The starting design was an antibody Fv directed at the competence protein ComFB from Gammaproteobacteria.

Target sequence: MNFENIHNYYEKLVFERLQDEVAEKQGITDEDLLEDVACVALNRLPTRYVRYDVDTAFFMSDEERQHMEIQVAAAVDAALEYVQQNGLLHEAG

Starting design: VH: DVKLVESGGGLVKLGGSLKLSCAASGFTFSVYYMSWVRQTPEKRLELVATINDDGSSAYHPDTMKGRFTISRDNAKNTLYLQMSSLKSEDTALYYCARDKLLEGLGFDYWGQGTTLTVSS VL: DVVMTQTPLSLPVSLGDPASISCRSSQSLVDSNGNADLHWYLQKPGQSPKLLIYKVSNRFSGVPDKFSGSGSGTDFTLKISRVEAEDQGVYFCSQKLGGTYTFGGGTKLEIK

Backbone model:
Amino acid sequence: MNFENIHNYYEKLVFERLQDEVAEKQGITDEDLLEDVACVALNRLPTRYVRYDVDTAFFMSDEERQHMEIQVAAAVDAALEYVQQNGLLHEAG
Amino acid sequence: DVKLVESGGGLVKLGGSLKLSCAASGFTFSVYYMSWVRQTPEKRLELVATINDDGSSAYHPDTMKGRFTISRDNAKNTLYLQMSSLKSEDTALYYCARDKLLEGLGFDYWGQGTTLTVSS
Amino acid sequence: DVVMTQTPLSLPVSLGDPASISCRSSQSLVDSNGNADLHWYLQKPGQSPKLLIYKVSNRFSGVPDKFSGSGSGTDFTLKISRVEAEDQGVYFCSQKLGGTYTFGGGTKLEIK
Repeated sequence: MNFENIHNYYEKLVFERLQDEVAEKQGITDEDLLEDVACVALNRLPTRYVRYDVDTAFFMSDEERQHMEIQVAAAVDAALEYVQQNGLLHEAG
Repeated sequence: DVKLVESGGGLVKLGGSLKLSCAASGFTFSVYYMSWVRQTPEKRLELVATINDDGSSAYHPDTMKGRFTISRDNAKNTLYLQMSSLKSEDTALYYCARDKLLEGLGFDYWGQGTTLTVSS
Repeated sequence: DVVMTQTPLSLPVSLGDPASISCRSSQSLVDSNGNADLHWYLQKPGQSPKLLIYKVSNRFSGVPDKFSGSGSGTDFTLKISRVEAEDQGVYFCSQKLGGTYTFGGGTKLEIK
């Protein structure tokens, strides 16, 4: 049995949003910060495990996509604010 | 500064083979779906293939299936299209495009394209 | 496959006038909640296509507010409130219902 094709759809959405909305638009490119933001955001999101092929992305309903987009946007924004206010997760401070 | 640069196009005989490349820079290539889209001499746009972010899954329309294979090398930030058994209708300008399929947003960035001409 | 039909094929417009481009699909693109993956691209002369409007009515980053999209079911419209020379080019609609992308045949907008 091979489960390498099973992925959390929210994980992929968070990674794209960090690139689009945080790195490209805000110019925030510190990898440690982006990774911490990803962790915080993902721990605040539900899970959506799928058989991760291109067809799954083609056939995901617009309703479900819109719902996930709203959740991801809110979670990433909140995570970015949290990490910026509290510092990197692994720093002793 | 998202940048997509296609290369490898040219003149190829009927039944021949050719491999296109697309060099990506200015973004984290490994987190995006990518597509090849072609523009025919009649200016119509057609999807050629789509590949997910880690290259583990690809889609080819039925008219391309078995002849064209999309692949990627995330370590080199490069997208590929292997074409074989080329036909005259494959003559087109081939674009590399960043595919926002996960969000359902279409193609947000396109390269300038590379031309394939299939001669008899 | 879902067939996308654009009208008109050619649209000459006077500078400063509004323009309207129609895109019709062979099947409803709106299944349950009023949303559809219907997108518009502009290909200016000598350039590659660029995303203009996504999901019927949302302007992509950097697109001026003179561009607006609307529609539902099988009928979708792109409007340009005041046409300028830089708006010339071919406008394409696209969709992905049914597991693949298909594009309209394009509408060429020209200043007359």

Numbering is sequential along each chain, and binder residues are labelled heavy or light. The heavy chain lay against an acidic target helix, where heavy R98 and K100 formed salt bridges with target D20. Nearby, heavy Y33, Y59 and L101 and light Y101 covered a hydrophobic patch made of target V54, A57 and F58. All structures and binding effects described here were computed, and experiments might show something different.

The first mutant, heavy T28N with light T100I, was predicted to bind far more weakly than the start, which remained the reference, the best design so far. Heavy T28 had hydrogen bonded to target Q19 through both backbone and side chain, while light T100 had grazed target F58. No reliable pose emerged, so the cause was unclear.

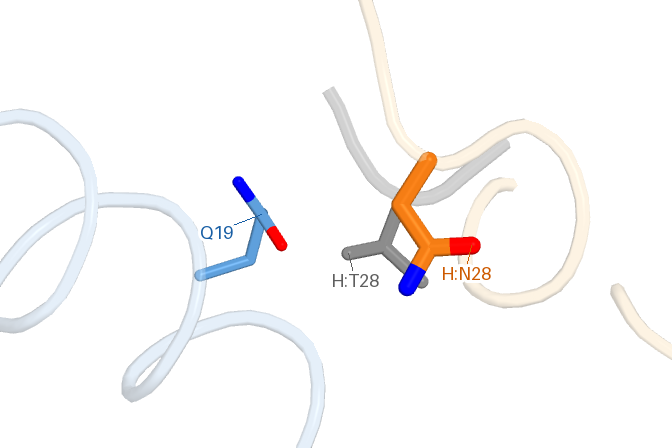
Heavy T28N is shown beside target Q19, with the old side chain gray, the new one orange and the target residue blue. Dashes in these pictures mark polar contacts in a single prediction; a bond that most other predictions lack is treated as absent in the text.

With heavy G104H and light S32N, predicted affinity fell sharply. The original residues had only brushed target R65 and E63, respectively, and the mutant could not be placed with confidence. Histidine may have crowded a loop position suited to glycine.

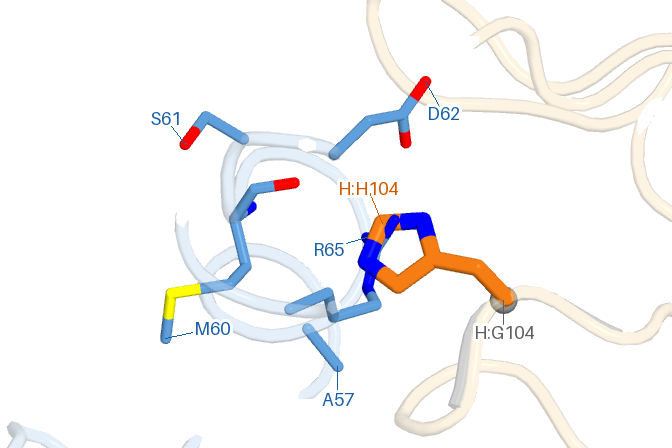
Heavy G104H is laid onto the reference pose near target A57, D62 and R65.

Heavy G104S with light A36Q was predicted to be very harmful too, again with an uncertain pose. Light A36 had made slight contact with target D62. Since even serine fared badly at heavy 104, the loop may have needed the backbone freedom of glycine, although neither replacement was tested alone.

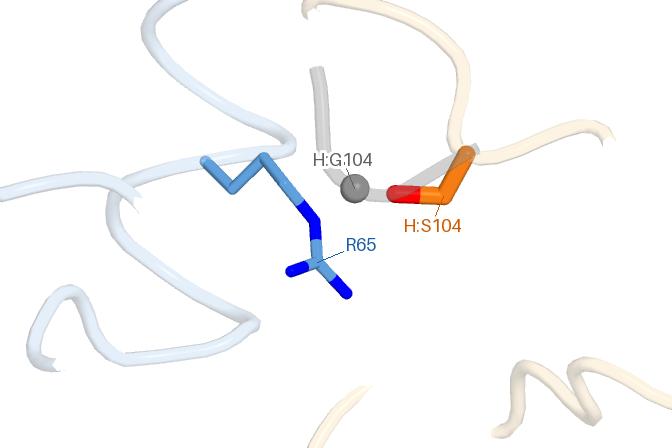
Heavy G104S is shown with target R65.

Light N35D and K96R greatly reduced predicted binding. Light N35 had sat at the edge of target D62 and Q66, while light K96 had hydrogen bonded to the backbone of target F58, close to target R65. An added acid near target D62 and a bulkier cation near target R65 could both have been unfavorable, but there was no dependable pose to check.

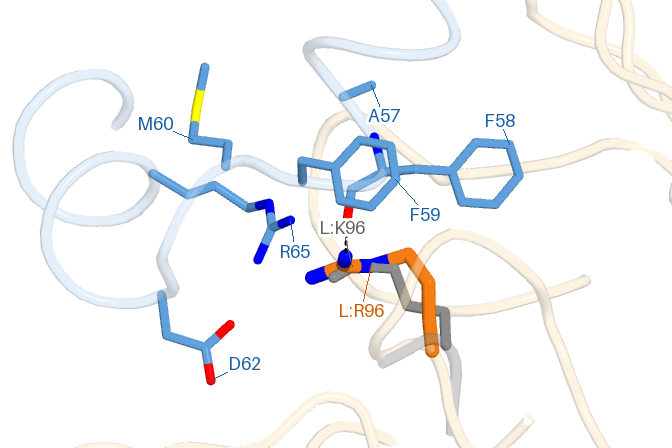
Light K96R is shown among target F58, D62 and R65.

The triple mutant heavy Y32F, N52S and R98Y was predicted to bind much worse. Heavy Y32 had hydrogen bonded to target D20, heavy N52 had rested on target Y52, and heavy R98 had paired with target D20 and E24. The new pose was unresolved, but removing both a hydroxyl and a positive charge plausibly left the acidic helix short of partners.

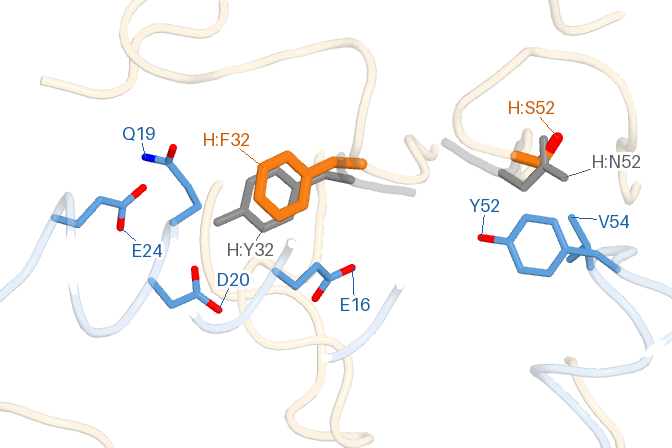
Heavy Y32F and N52S are laid onto the reference pose near target E16, Q19, D20 and Y52.

When heavy E103L was combined with light G98V, predicted affinity rose, and this mutant became the reference. Heavy E103 had touched target L13 while holding its negative charge near target E16 and D20; the leucine lay against target E69 instead. Light G98 had skimmed target F59, and the valine made no lasting contact. Relief of charge repulsion was a likely explanation, though the two mutations were not separated.

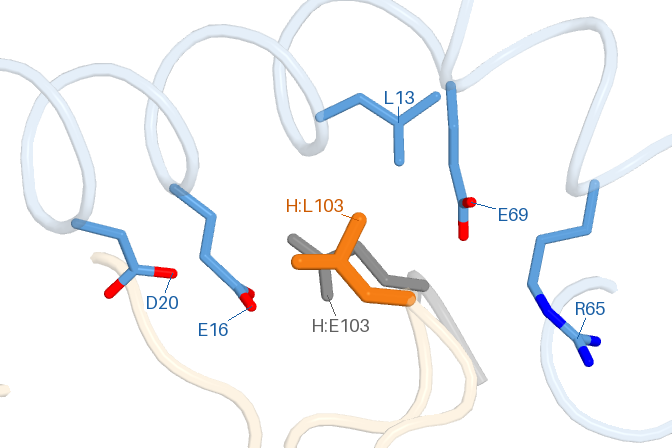
Heavy E103L is shown with target L13, E16, D20 and E69.

Light D31K, K96Y and T100Y were together predicted to be strongly harmful. Light K31 removed a like charge near target D62 but found no steady partner. Light Y96 leaned on target R65 without the lysine's hydrogen bond to target F58, and light Y100 enlarged a glancing contact to cover target F58 and F59. Heavy N52 also lost its contact with target V54, so the added rings may have shifted the wider fit.

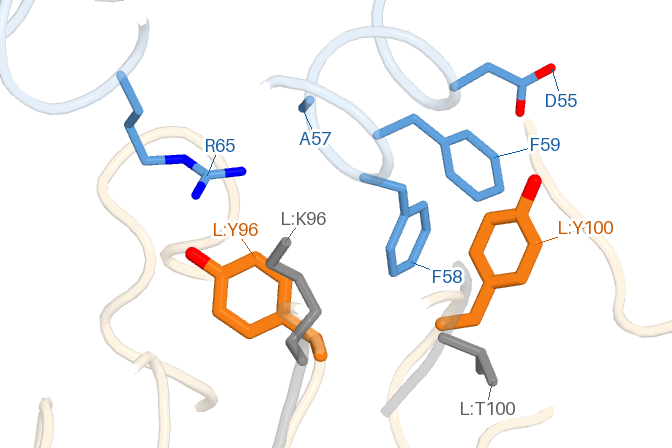
Light K96Y and T100Y are shown with target F58, F59 and R65.

Predicted binding was reduced by light K96W with L97V. The tryptophan lay against target A57, F58 and R65, trading the lysine's hydrogen bond to target F58 for one from its own backbone to target R65. Light 97 stayed peripheral. Farther away, the hydrogen bonds from heavy T28 to target Q19 and heavy Y32 to target D20 disappeared, suggesting that local packing came at a cost on the acidic helix.

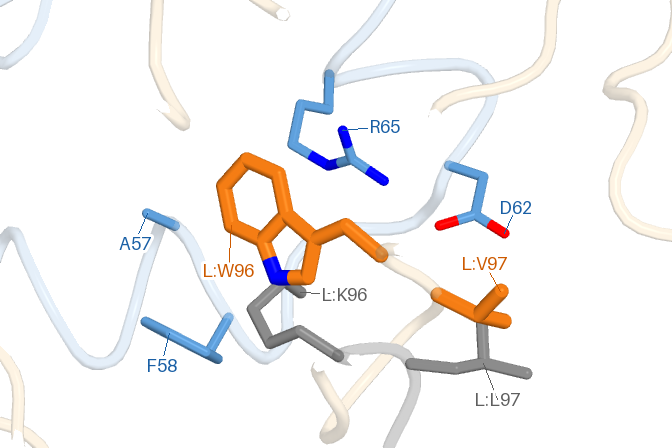
Light K96W and L97V are shown near target A57, F58, D62 and R65.

The mutant carrying heavy D99F with light D37S and F60Y was predicted to bind more tightly, and all three mutations were kept. Heavy D99 had lacked a steady contact, whereas phenylalanine reached target F58. Light S37 gave up a salt bridge to target R65 but replaced a like-charge approach to target D62 with a hydrogen bond. Light 60 had no stable contact before or after. Aromatic packing and reduced repulsion may have outweighed the losses, which included salt bridges from heavy R98 to target E24 and heavy K100 to target E16.

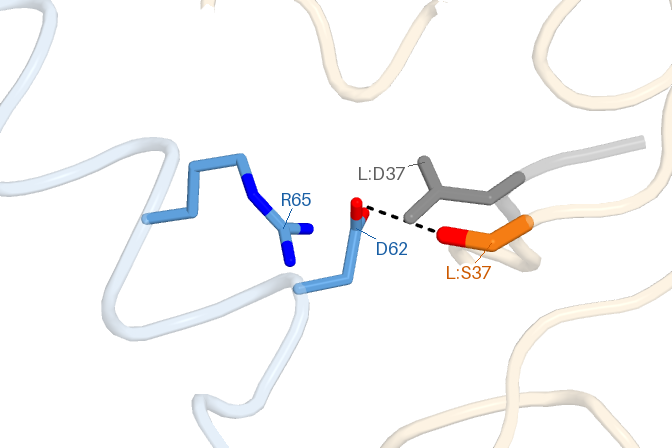
Light D37S is shown with target D62 and R65.

On this new reference, heavy N52Y and S57I made predicted affinity fall steeply. Both original residues had hydrogen bonded to target D53. The tyrosine instead reached target Y52, A57 and F58, while the isoleucine had no steady partner. Small polar side chains seemed better suited to the target's aspartate.

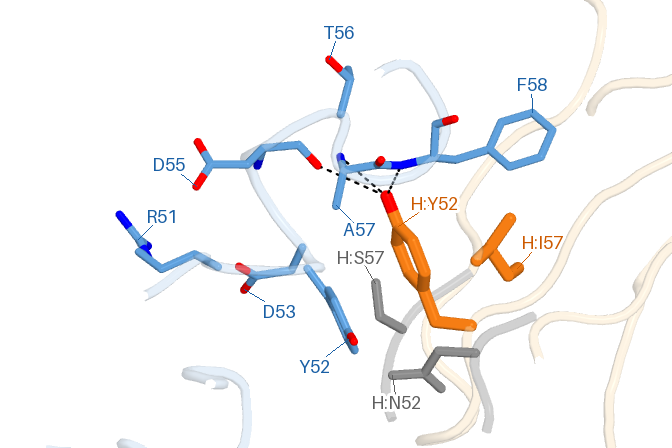
Heavy N52Y and S57I are shown with target Y52, D53, A57 and F58.

Heavy N52W with L103I was predicted to bind far worse. Tryptophan kept the hydrogen bond to target D53 and spread onto target H7, R51 and Y52, but heavy I103 lost the leucine's backbone hydrogen bond to target E69. Bulk at one site or β-branching at the other may have strained the loops; the contacts alone did not explain so large a drop.

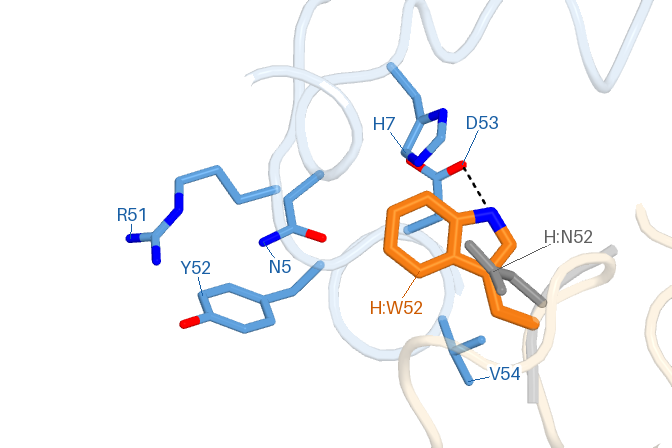
Heavy W52, from N52W, is shown among target H7, R51, Y52, D53 and V54.

Heavy Y33K and L102E severely reduced predicted binding and left no trustworthy pose. Heavy Y33 had contacted target K12, D53 and V54, and heavy L102 had nestled among target L13, E16, R17 and E69. Each mutation probably sacrificed packing while bringing like charges together.

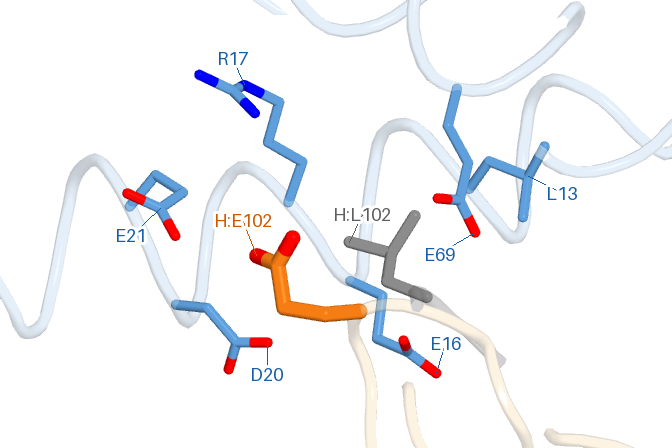
Heavy L102E is laid onto the reference pose near target L13, E16, R17 and E69.

Heavy Y32R with light K96L improved predicted binding and became the reference. Where tyrosine had offered a hydrogen bond to target D20, arginine formed salt bridges with target E16 and D20 and hydrogen bonded to target Q19. Light L96 gave up a hydrogen bond to the backbone of target M60 and touched the target only lightly, but it removed a positive charge beside target R65. Better charge matching at either site could have accounted for the gain.

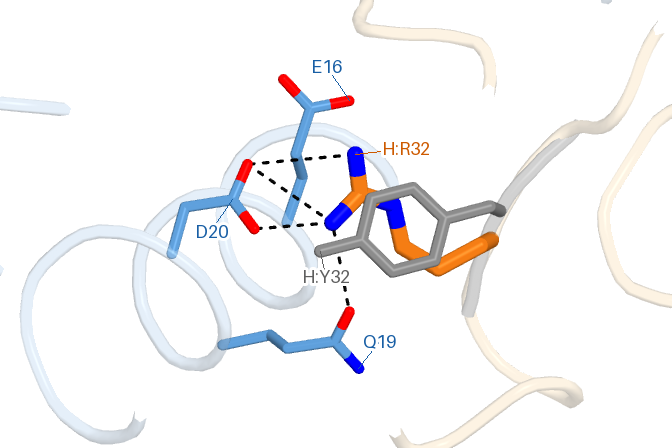
Heavy Y32R is shown with target E16, Q19 and D20.

Predicted binding was essentially unchanged by heavy F99V with light L96I, and the reference was retained. Heavy V99 no longer reached target F58, while light I96 settled more closely against target F58 and R65. One hydrophobic contact may have compensated for the other.

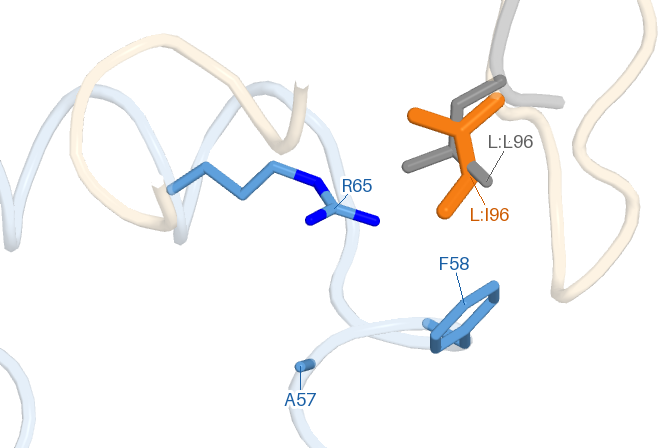
Light L96I is shown near target A57, F58 and R65.

The mutant with heavy S57A, L101F and L103Q was predicted to bind much more weakly. Heavy L101 had rested on target K12 and L13, with a backbone hydrogen bond to target E16, but the phenylalanine met target R51 instead. Heavy 57 moved from the fringe of target Y52, D53 and V54 to target F59, and heavy 103 lost its faint contact with target E69. These shifts suggested a displaced binder, with no single mutation clearly responsible.

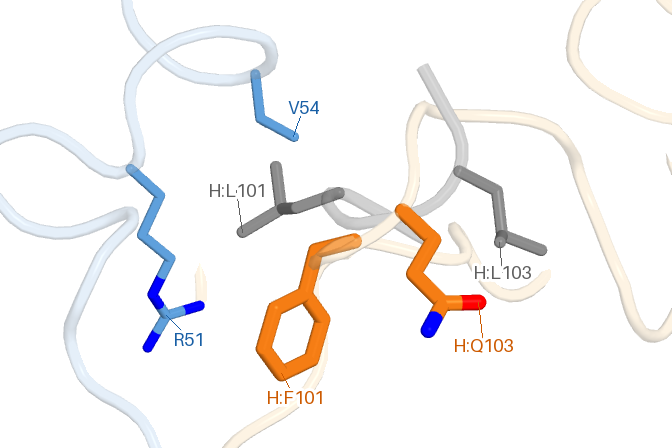
Heavy L101F and L103Q are shown with target R51 and V54, with the old binder laid onto the new pose.

The best design overall carried heavy Y32R, D99F and E103L with light D37S, F60Y, K96L and G98V. It was predicted to bind far better than the start, through a confidently modelled interface.

Final design: VH: DVKLVESGGGLVKLGGSLKLSCAASGFTFSVRYMSWVRQTPEKRLELVATINDDGSSAYHPDTMKGRFTISRDNAKNTLYLQMSSLKSEDTALYYCARFKLLLGLGFDYWGQGTTLTVSS VL: DVVMTQTPLSLPVSLGDPASISCRSSQSLVDSNGNASLHWYLQKPGQSPKLLIYKVSNRYSGVPDKFSGSGSGTDFTLKISRVEAEDQGVYFCSQLLVGTYTFGGGTKLEIK

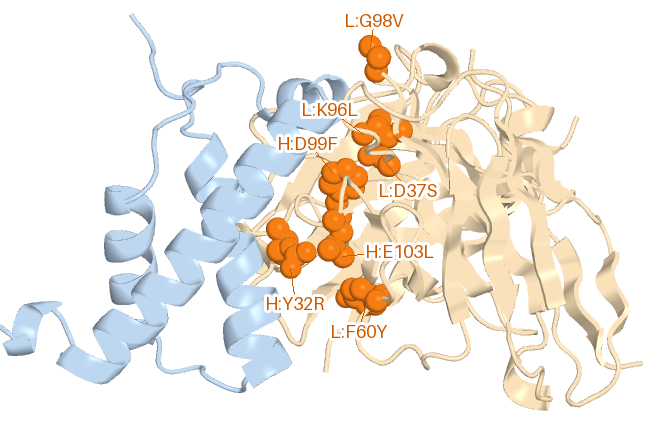
The whole final complex is shown with the target pale blue, the binder pale orange and the side chains that differ from the start as orange spheres.

Because mutations came in groups, the preferences at individual positions remained inferences. The predictions favored positive side chains at heavy 32, 98 and 100, facing target E16, D20 and E24, with leucines at heavy 101 and 102 against target L13. Around target F58 they favored hydrophobic cover, supplied by heavy Y59, F99 and L105 and light Y101. Target D53 was best served by hydrogen bonds from heavy Y33 and the compact heavy N52, and target D62 by a small neutral partner at light 37.

The predictions also favored leucine at heavy 103 and a medium aliphatic residue at light 96. They argued against replacing heavy G104, putting large rings at heavy 52 or light 96, and placing acids at heavy 102 or 103 beside the target's acidic helix.